The target was NirD, the small subunit of nitrite reductase from Aeromonas.

Target sequence: MKDDKDGTQLCGQWHRVCELAALPEQAGRSAWLEGRVLALFRLGEHVYALDGVDPLAGVAVLGRGLVGDAGGEPVVASPLYKQRYALMDGRCLDDPALSVACWPVRLEGSEVWVQLG

Starting nanobody, numbered sequentially along the chain: QVQLVESGGGLVQAGGSLRLSCAASGFTKPPYLMNWFRRAPGKEREFVAAIAWEDGSTFYTDSVQGRFTISRDHAKNTVSLQMNSLRPEDTAVYYCAAEIGEDPLFYDYWGQGTRVTVSA

Structure prediction before any mutation:
């Protein structure tokens, strides 16, 4: 499991989202959580959570992006514009002015939890 | 169960127009997004256009902006793609897709596709 590594304190509430088995392998799925659309990505036993909204389009499509790898780092390519976002921190590899919010994820047994706020 | 059926594909000369339609059925909840994607021979599937079902906001890939118009009809549960000023590079199988929420997750549903061929 990968969390935010920049030293930011995680003060928000943890929310149960789904069972791990409900997430497709090596792919993404969008989720409603507390009025937001998140994009969840499962790579084996690791789950990543990004804001679902593609910042170039303003529409929540990132959960349908193509999951891949850039130099050993997991990424997702937007289905609209092919910009790649790092799953670990949400930065755009193709345009340093772009990023998406990245949310901490925790697995509790077979359950996926995400921290918002 | 959700079913999406595309129609309206065919052969058209460059500069021509075509209208695709996608009939949707089996929704237990309204979709969040309805989309058109396309897959050209030997290429990966790419986004073409989307419409947010509730408020009608539309989004287009750059290569079709100004030439294609996505629309929806709530009463008929259909989504349409008006394609004008067609170019040979628009040749592809066009797929309708829906993103539908089943709290808390969204699930993607895809049609079988309709072929569009644009000749020079």
């Amino acid at each position: 499991m990968k969390d935010d590594k920049d030293g930011t304190q995680l003060c928000g509430q943890w929310h149960r989202v789904c069972e791990l088995a409900a997430l497709p392998e090596q792919a993404g799925r969008s989720a409603w959580l507390e009025g937001r659309v998140l994009a969840l990505f499962r790579l084996g036993e690791h789950v990543y959570a990004l804001d679902g909204v593609d910042p170039l389009a303003g529409v929540a499509v990132l959960g349908r992006g193509l999951v891949g790898d850039a130099g050993g780092e997991p990424v997702v390519a937007s289905p609209l514009y092919k910009q790649r976002y790092a799953l670990m921190d949400g930065r755009c590899l193709d345009d340093p002015a772009l990023s998406v919010a990245c949310w901490p994820v925790r697995l509790e047994g077979s359950e996926v939890w995400v921290q918002l706020g | 169960q959700v079913q999406l059926v595309e129609s309206g594909g065919g052969l058209v000369q460059a500069g021509g127009s075509l209208r695709l339609s996608c009939a949707a059925s089996g929704f237990t909840k309204p979709p969040y997004l309805m989309n058109w994607f396309r897959r050209a021979p030997g290429k990966e599937r790419e986004f073409v256009a989307a419409i947010a079902w509730e408020d009608g906001s539309t989004f287009y890939t750059d290569s079709v902006q100004g030439r294609f118009t996505i629309s929806r009809d709530h009463a008929k549960n259909t989504v349409s793609l008006q394609m004008n000023s067609l170019r040979p590079e628009d040749t592809a199988v066009y797929y309708c897709a829906a993103e539908i929420g089943e709290d808390p997750l969204f699930y993607d549903y895809w049609g079988q596709g309709t072929r569009v061929t644009v000749s020079a």

All structures and binding outcomes described here were predicted by computation rather than measured.

Trial 1 changed leucine 33 to arginine in the binder's CDR1 loop. The leucine had only grazed target Val59, Ala60 and Val61. Predicted affinity improved over the starting design, and the variant became the reference, the best design so far and the basis for further edits. Arg33 formed a hydrogen bond to the backbone of target Ala60, which probably outweighed the cost of lying near the like charge of target Arg64. Elsewhere, binder Asp62 gained a hydrogen bond to target Tyr81, while binder Tyr32, Glu99 and Phe106 lost their respective interactions with target Ala60, Ser30 and Val37.

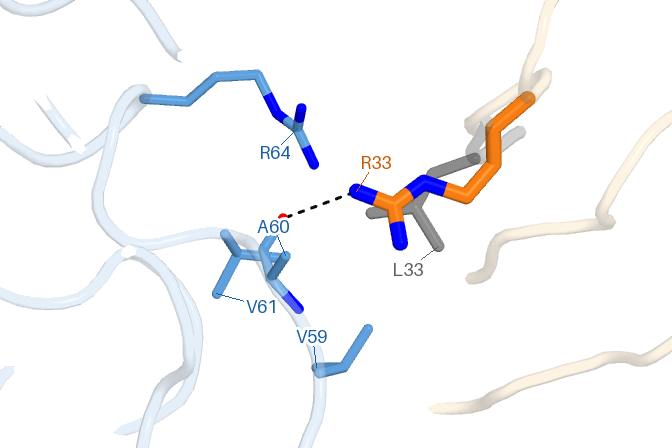
Leucine 33 to arginine near target Val59, Ala60, Val61 and Arg64, with the old side chain gray, the new one orange and target residues blue. Each close-up shows one of several predicted models, with close polar atoms joined by dashes; a bond that most other predictions lack is treated as absent in the text.

Trial 2 changed tyrosine 32 to glycine in CDR1, and proline 104 to lysine and tyrosine 107 to phenylalanine in CDR3. Tyr32 had no lasting contact, Pro104 lay against target Val17 and shared a backbone hydrogen bond with target Trp32, and Tyr107 rested on target Arg29. The edits were predicted to leave the binder holding the target far less tightly. The variant could not be placed reliably on the target, so no contacts were available to explain the loss.

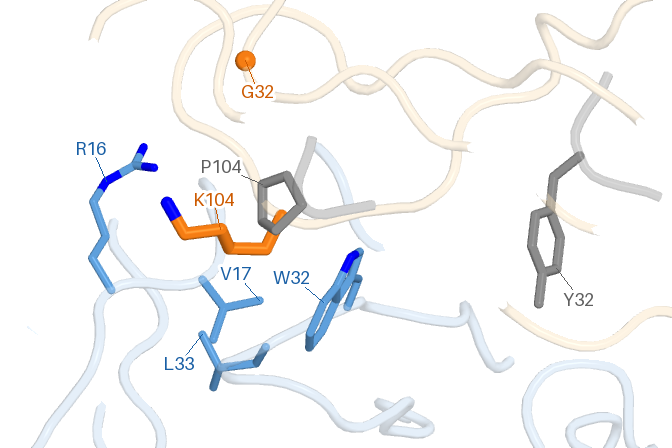
Proline 104 to lysine and tyrosine 32 to glycine, with target Arg16, Val17, Trp32 and Leu33.

Trial 3 made only the edits of proline 104 to lysine and tyrosine 107 to phenylalanine, replacing the residues that met target Val17, Trp32 and Arg29. Against the reference, this variant lost heavily on predicted affinity and again had no dependable binding arrangement. The glycine was therefore not needed for the loss. Removing the rigid proline may have loosened CDR3 in this sequence, although neither edit was isolated.

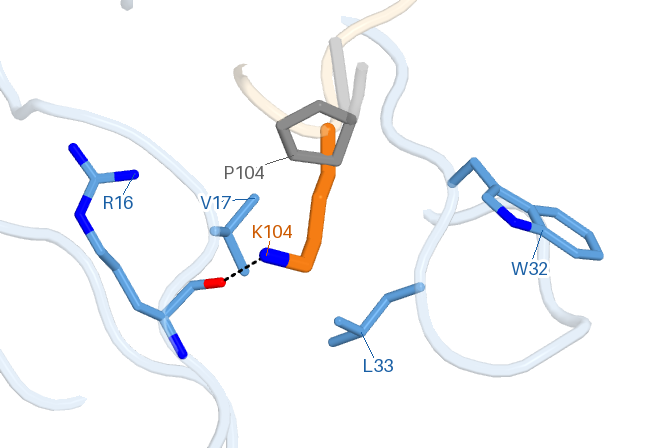
Proline 104 to lysine, with target Arg16, Val17, Trp32 and Leu33.

Trial 4 changed leucine 105 to phenylalanine and aspartate 108 to isoleucine in CDR3. Leu105 nestled against target strand residues Cys18, Arg29 and Ala31, and Asp108 formed a salt bridge with target Arg64. This binder was computed to bind far more weakly than the reference, and its placement was uncertain. The ring may have been too bulky for the leucine's site, and isoleucine could not pair with a positive charge. Either edit could have been responsible.

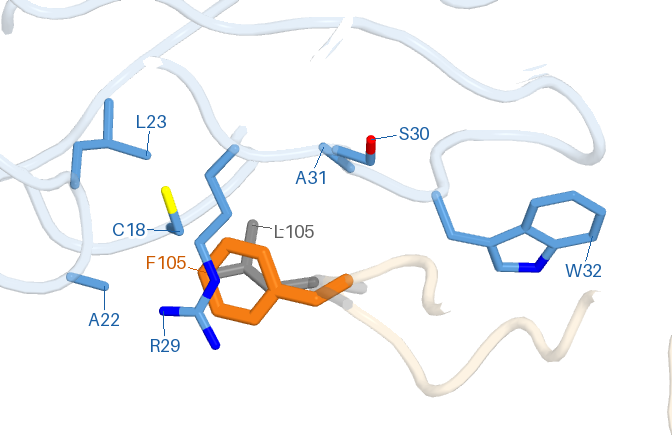
Leucine 105 to phenylalanine, with target Cys18, Ala22, Arg29 and Ala31.

Trial 5 changed glutamate 99 to aspartate, phenylalanine 106 to serine and tyrosine 107 to aspartate, all in CDR3. Glu99 formed a salt bridge with target Arg64, and Tyr107 touched target Arg29. Phe106 lay along target Ser30, Ala31 and Trp32, bonded backbone to backbone with Ser30. Predicted binding after these edits was greatly reduced, and no trustworthy complex emerged. Shortening the acid and removing two rings plausibly took away both reach and nonpolar surface.

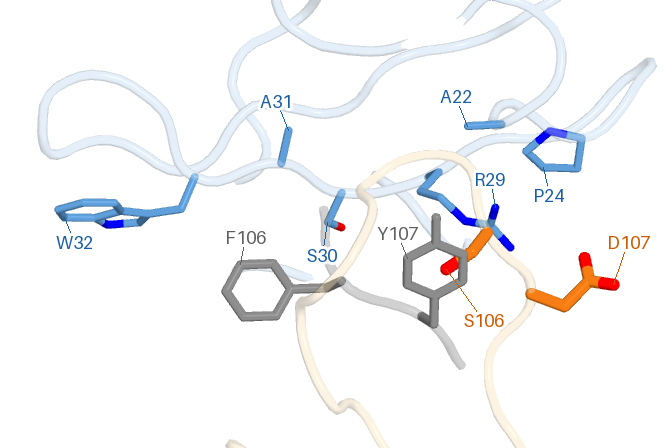
Phenylalanine 106 to serine and tyrosine 107 to aspartate, overlaid on the reference's pose, with target Arg29 through Trp32.

Trial 6 changed proline 104 to arginine and tyrosine 107 to phenylalanine, the positions beside target Val17, Trp32 and Arg29. After these edits, the binder showed a large loss in modelled affinity relative to the reference. Its position on the target was unresolved. Arginine thus fared like lysine in this pairing, which suggested a cause other than the particular shape of the basic side chain.

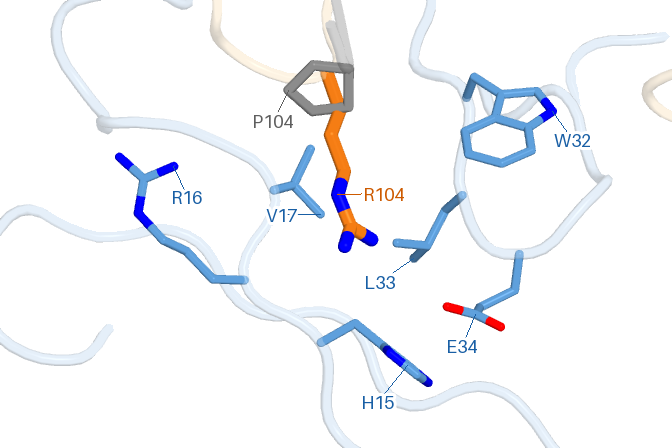
Proline 104 to arginine, with target His15 through Val17 and Trp32 through Glu34.

Trial 7 changed glycine 101 to leucine and proline 104 to lysine in CDR3. Gly101 had no persistent contact, while Pro104 met target Val17 and Trp32. Predicted affinity improved, and the variant became the reference. Leu101 settled against target Trp32. Lys104 kept the proline's contacts, reached target Leu33 and hydrogen-bonded to the backbone of target Arg16, and binder Phe106 regained target Val37. Replacing a flexible glycine may have steadied the loop enough to accommodate lysine. However, this variant also kept Tyr107, unlike the earlier lysine variants, so leucine could not be given sole credit.

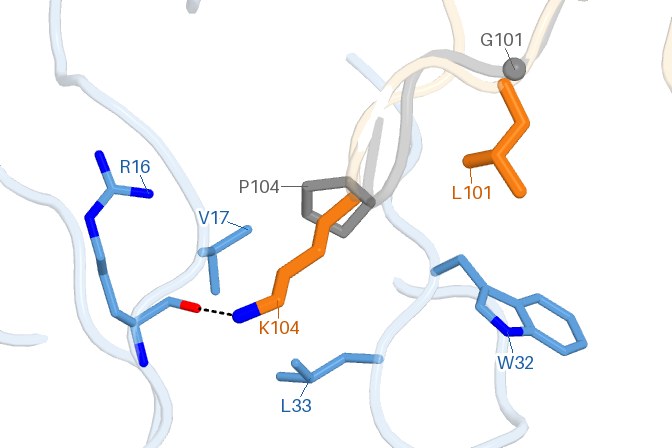
Proline 104 to lysine and glycine 101 to leucine, with target Arg16, Val17, Trp32 and Leu33.

Trial 8 changed phenylalanine 59 to leucine in CDR2 and phenylalanine 106 to tryptophan. Phe59 touched target Val59, and Phe106 covered target Ser30, Ala31, Trp32 and Val37. The edits were expected to leave the binder holding the target less tightly. Both new residues kept the same partners, so the contacts did not explain the decline.

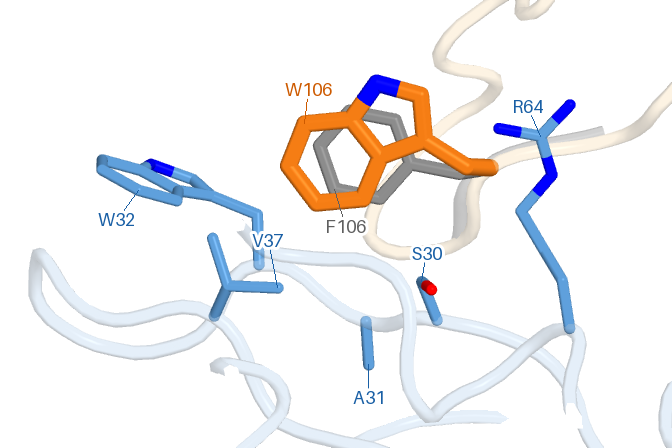
Phenylalanine 106 to tryptophan, with target Ser30, Ala31, Trp32 and Val37.

Trial 9 changed tyrosine 32 to aspartate, arginine 33 to tyrosine and phenylalanine 106 to methionine. Tyr32 brushed target Trp32, Arg33 bonded to target Ala60, and Phe106 spanned target Ser30 through Trp32 and Val37. Against the reference, the variant lost by a wide margin on predicted affinity. Neither new CDR1 residue held a contact, and Met106 kept only target Ser30, although binder Leu105 gained target Ala22. The missing hydrogen bond and the thinner coverage of the strand were both plausible causes.

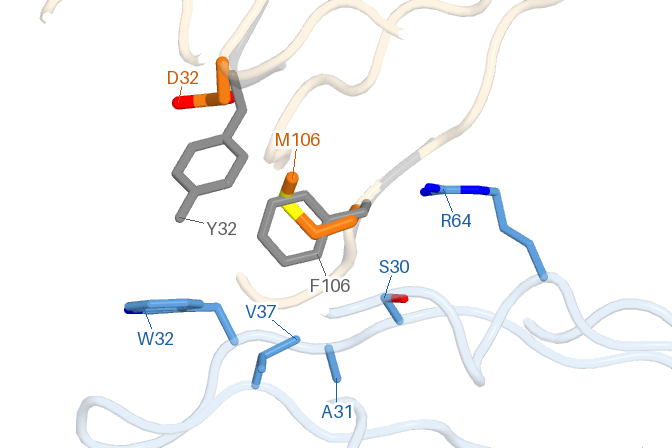
Phenylalanine 106 to methionine and tyrosine 32 to aspartate, with target Ser30, Ala31, Trp32 and Val37.

Trial 10 returned arginine 33 to leucine, replacing the side chain bonded to the backbone of target Ala60. This binder was predicted to bind far more weakly than the reference. Leu33 merely skimmed target Val59 and Ala60. As a single edit, it supported the inference that this target loop rewarded a long hydrogen bond donor: its side chains were nonpolar, but its backbone offered a polar partner.

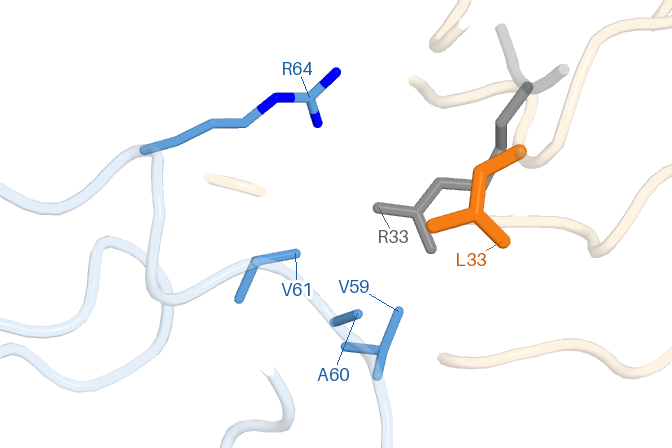
Arginine 33 to leucine, with target Val59, Ala60, Val61 and Arg64.

Trial 11 changed proline 30 to asparagine in CDR1, lysine 104 to leucine and phenylalanine 106 to leucine. Pro30 had no regular partner, Lys104 engaged target Arg16, Val17, Trp32 and Leu33, and Phe106 covered target Ser30 through Trp32 and Val37. Computed binding after the edits was sharply reduced. Leu104 lost Arg16 and Leu33, and Leu106 retained only Ser30. Asn30 made no stable contact, while binder Asn35 gained a hydrogen bond to target Arg64. The bonds between the two backbones survived, suggesting that they were insufficient without well-fitted side chains.

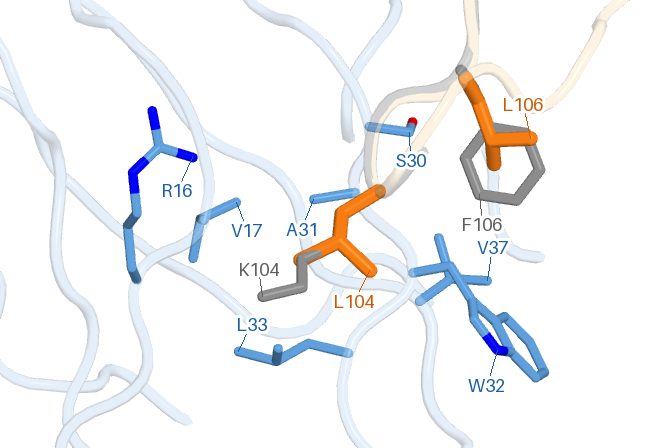
Lysine 104 to leucine and phenylalanine 106 to leucine, with target Arg16, Val17, Ser30 through Leu33 and Val37.

Trial 12 changed threonine 58 to alanine in CDR2, and isoleucine 100 to valine and tyrosine 107 to phenylalanine in CDR3. Of these, only Tyr107 consistently touched the target, at Arg29. After the edits, the binder showed a gain in predicted affinity and became the reference. Phe107 still rested on Arg29, so that contact needed no hydroxyl. Ala58 and Val100 had no lasting partners, but neighboring binder Phe59 gained target Val61. The benefit may have been indirect and could not be assigned to one edit. Lys104 and Phe107, unfavorable together in trial 3, were compatible in this new setting.

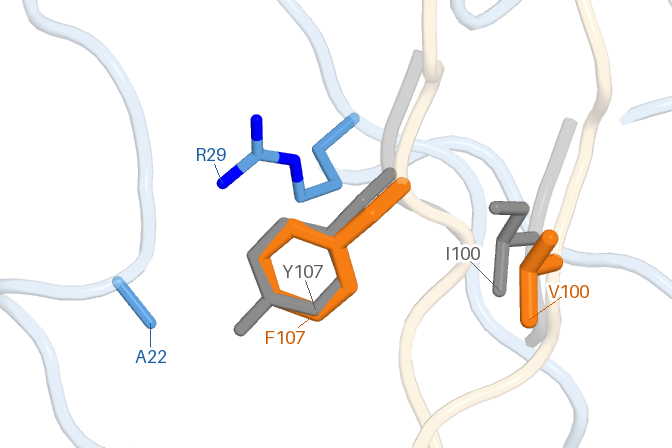
Tyrosine 107 to phenylalanine and isoleucine 100 to valine, with target Ala22 and Arg29.

Trial 13 changed arginine 33 to leucine in the new reference, where the arginine still bonded to target Ala60. Modelled affinity diminished greatly. Leu33 found no steady partner, so the apparent need for that hydrogen bond had persisted.

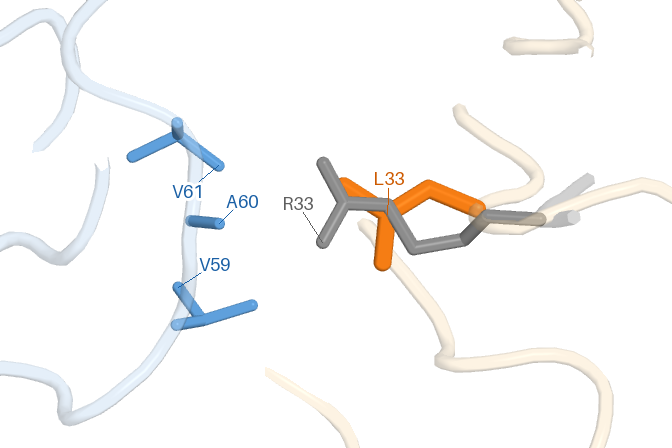
Arginine 33 to leucine, with target Val59, Ala60 and Val61.

Trial 14 changed tyrosine 32 to phenylalanine, phenylalanine 59 to tyrosine and phenylalanine 106 to methionine. Tyr32 lightly touched target Trp32 and Val37, Phe59 sat among target Val59, Val61 and Leu80, and Phe106 lay over target Ser30 through Trp32 and Val37. The edits were predicted to leave the binder holding far less tightly, with no reliable placement. A hydroxyl may have suited the nonpolar patch poorly, and methionine had covered less of the strand in trial 9, but the effects could not be separated.

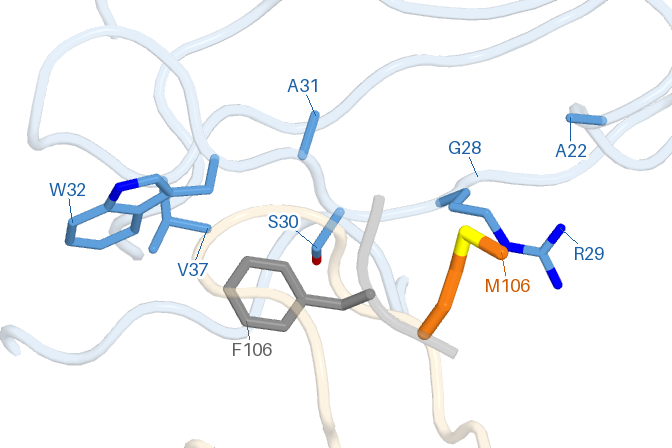
Phenylalanine 106 to methionine, overlaid on the reference's pose, with target Gly28 through Trp32 and Val37.

Trial 15 changed glutamate 99 to tyrosine. The glutamate lay against target Arg64 and formed a salt bridge with it. Against the reference, the variant lost heavily on computed affinity. Tyr99 still touched Arg64 and added a hydrogen bond to target Ser30, but these neutral interactions apparently could not replace the charge pair.

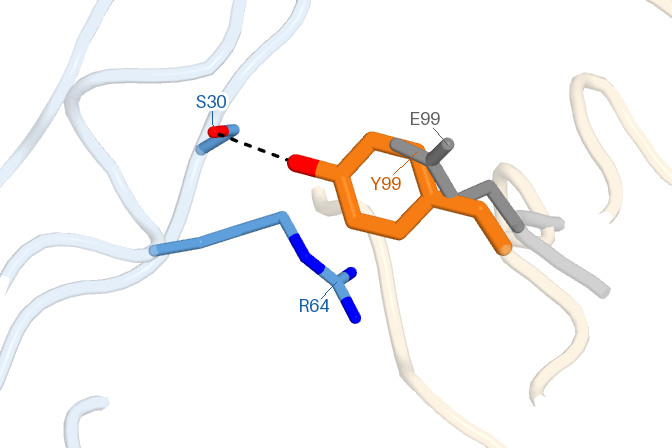
Glutamate 99 to tyrosine, with target Ser30 and Arg64.

Trial 16 changed only phenylalanine 106 to tryptophan, at the site formed by target Ser30, Ala31, Trp32 and Val37. This binder was predicted to bind more weakly than the reference. Trp106 preserved all those contacts and the backbone hydrogen bond, leaving the loss unexplained, though the larger ring may have fitted less comfortably. The same edit might therefore have contributed to the decline in trial 8.

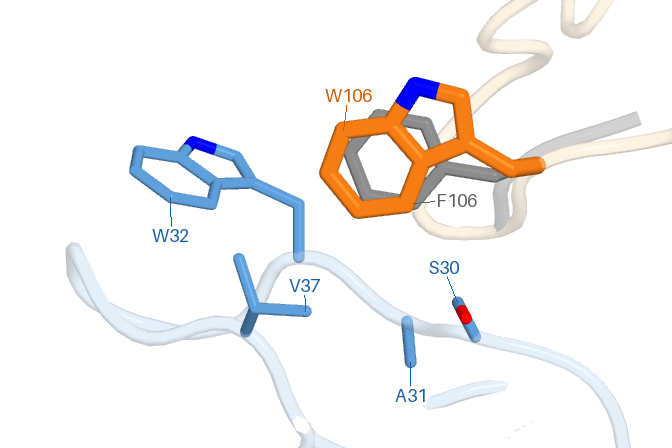
Phenylalanine 106 to tryptophan, with target Ser30, Ala31, Trp32 and Val37.

Trial 17 changed lysine 29 to glutamate in CDR1, arginine 33 to leucine and leucine 101 to arginine. Lys29 had no sustained contact, Arg33 bonded to target Ala60, and Leu101 leaned on target Trp32. Predicted binding after the edits was greatly reduced. Glu29 remained unengaged, Leu33 touched target Val59, and Arg101 kept Trp32. Binder Tyr32 settled against target Val37, while binder Phe59 lost target Val61. Removing Arg33 had been very costly alone and could have accounted for the result, leaving the other edits hard to judge.

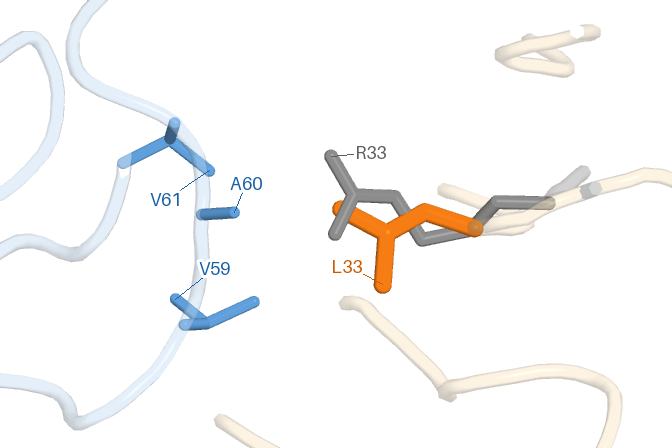
Arginine 33 to leucine, with target Val59, Ala60 and Val61.

The best design overall came from trial 12 and carried Arg33, Ala58, Val100, Leu101, Lys104 and Phe107. It was predicted to bind far better than the starting nanobody, through a confidently modelled interface.

Final sequence: QVQLVESGGGLVQAGGSLRLSCAASGFTKPPYRMNWFRRAPGKEREFVAAIAWEDGSAFYTDSVQGRFTISRDHAKNTVSLQMNSLRPEDTAVYYCAAEVLEDKLFFDYWGQGTRVTVSA

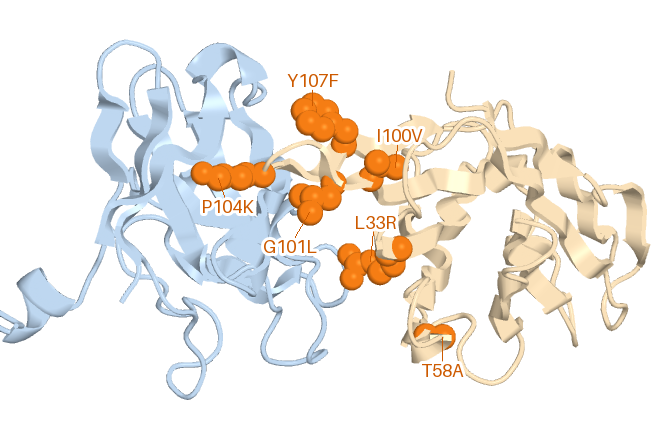
The whole final complex, with the target pale blue, the binder pale orange and side chains that differ from the start as orange spheres.

The predictions favored a CDR3 that paired its backbone with target Ser30 and Trp32 and covered the surrounding surface with well-fitted side chains. Phenylalanine was the preferred residue at 106, flanked by Leu105 and an aromatic ring at 107 against target Arg29. Leu101 and Lys104 were favored as a pair, one resting on target Trp32 and the other reaching the backbone of target Arg16. Around target Arg64, the predictions favored an acid at 99, accompanied by Asp108, and an arginine at 33 bonded to the backbone of target Ala60. Binder Phe59 and framework Phe47 covered the nonpolar patch of target Val59, Val61 and Leu80, while framework Phe37 and Asp62 met target Arg64 and Tyr81, respectively, although no framework position was edited.

Single edits argued against leucine at 33, tyrosine at 99 and, less severely, tryptophan at 106. With less certainty, combined edits argued against nonaromatic residues at 106, against enlarging Leu105 while removing the acid at 108, and against pairing a basic residue at 104 with Phe107 while position 101 remained glycine.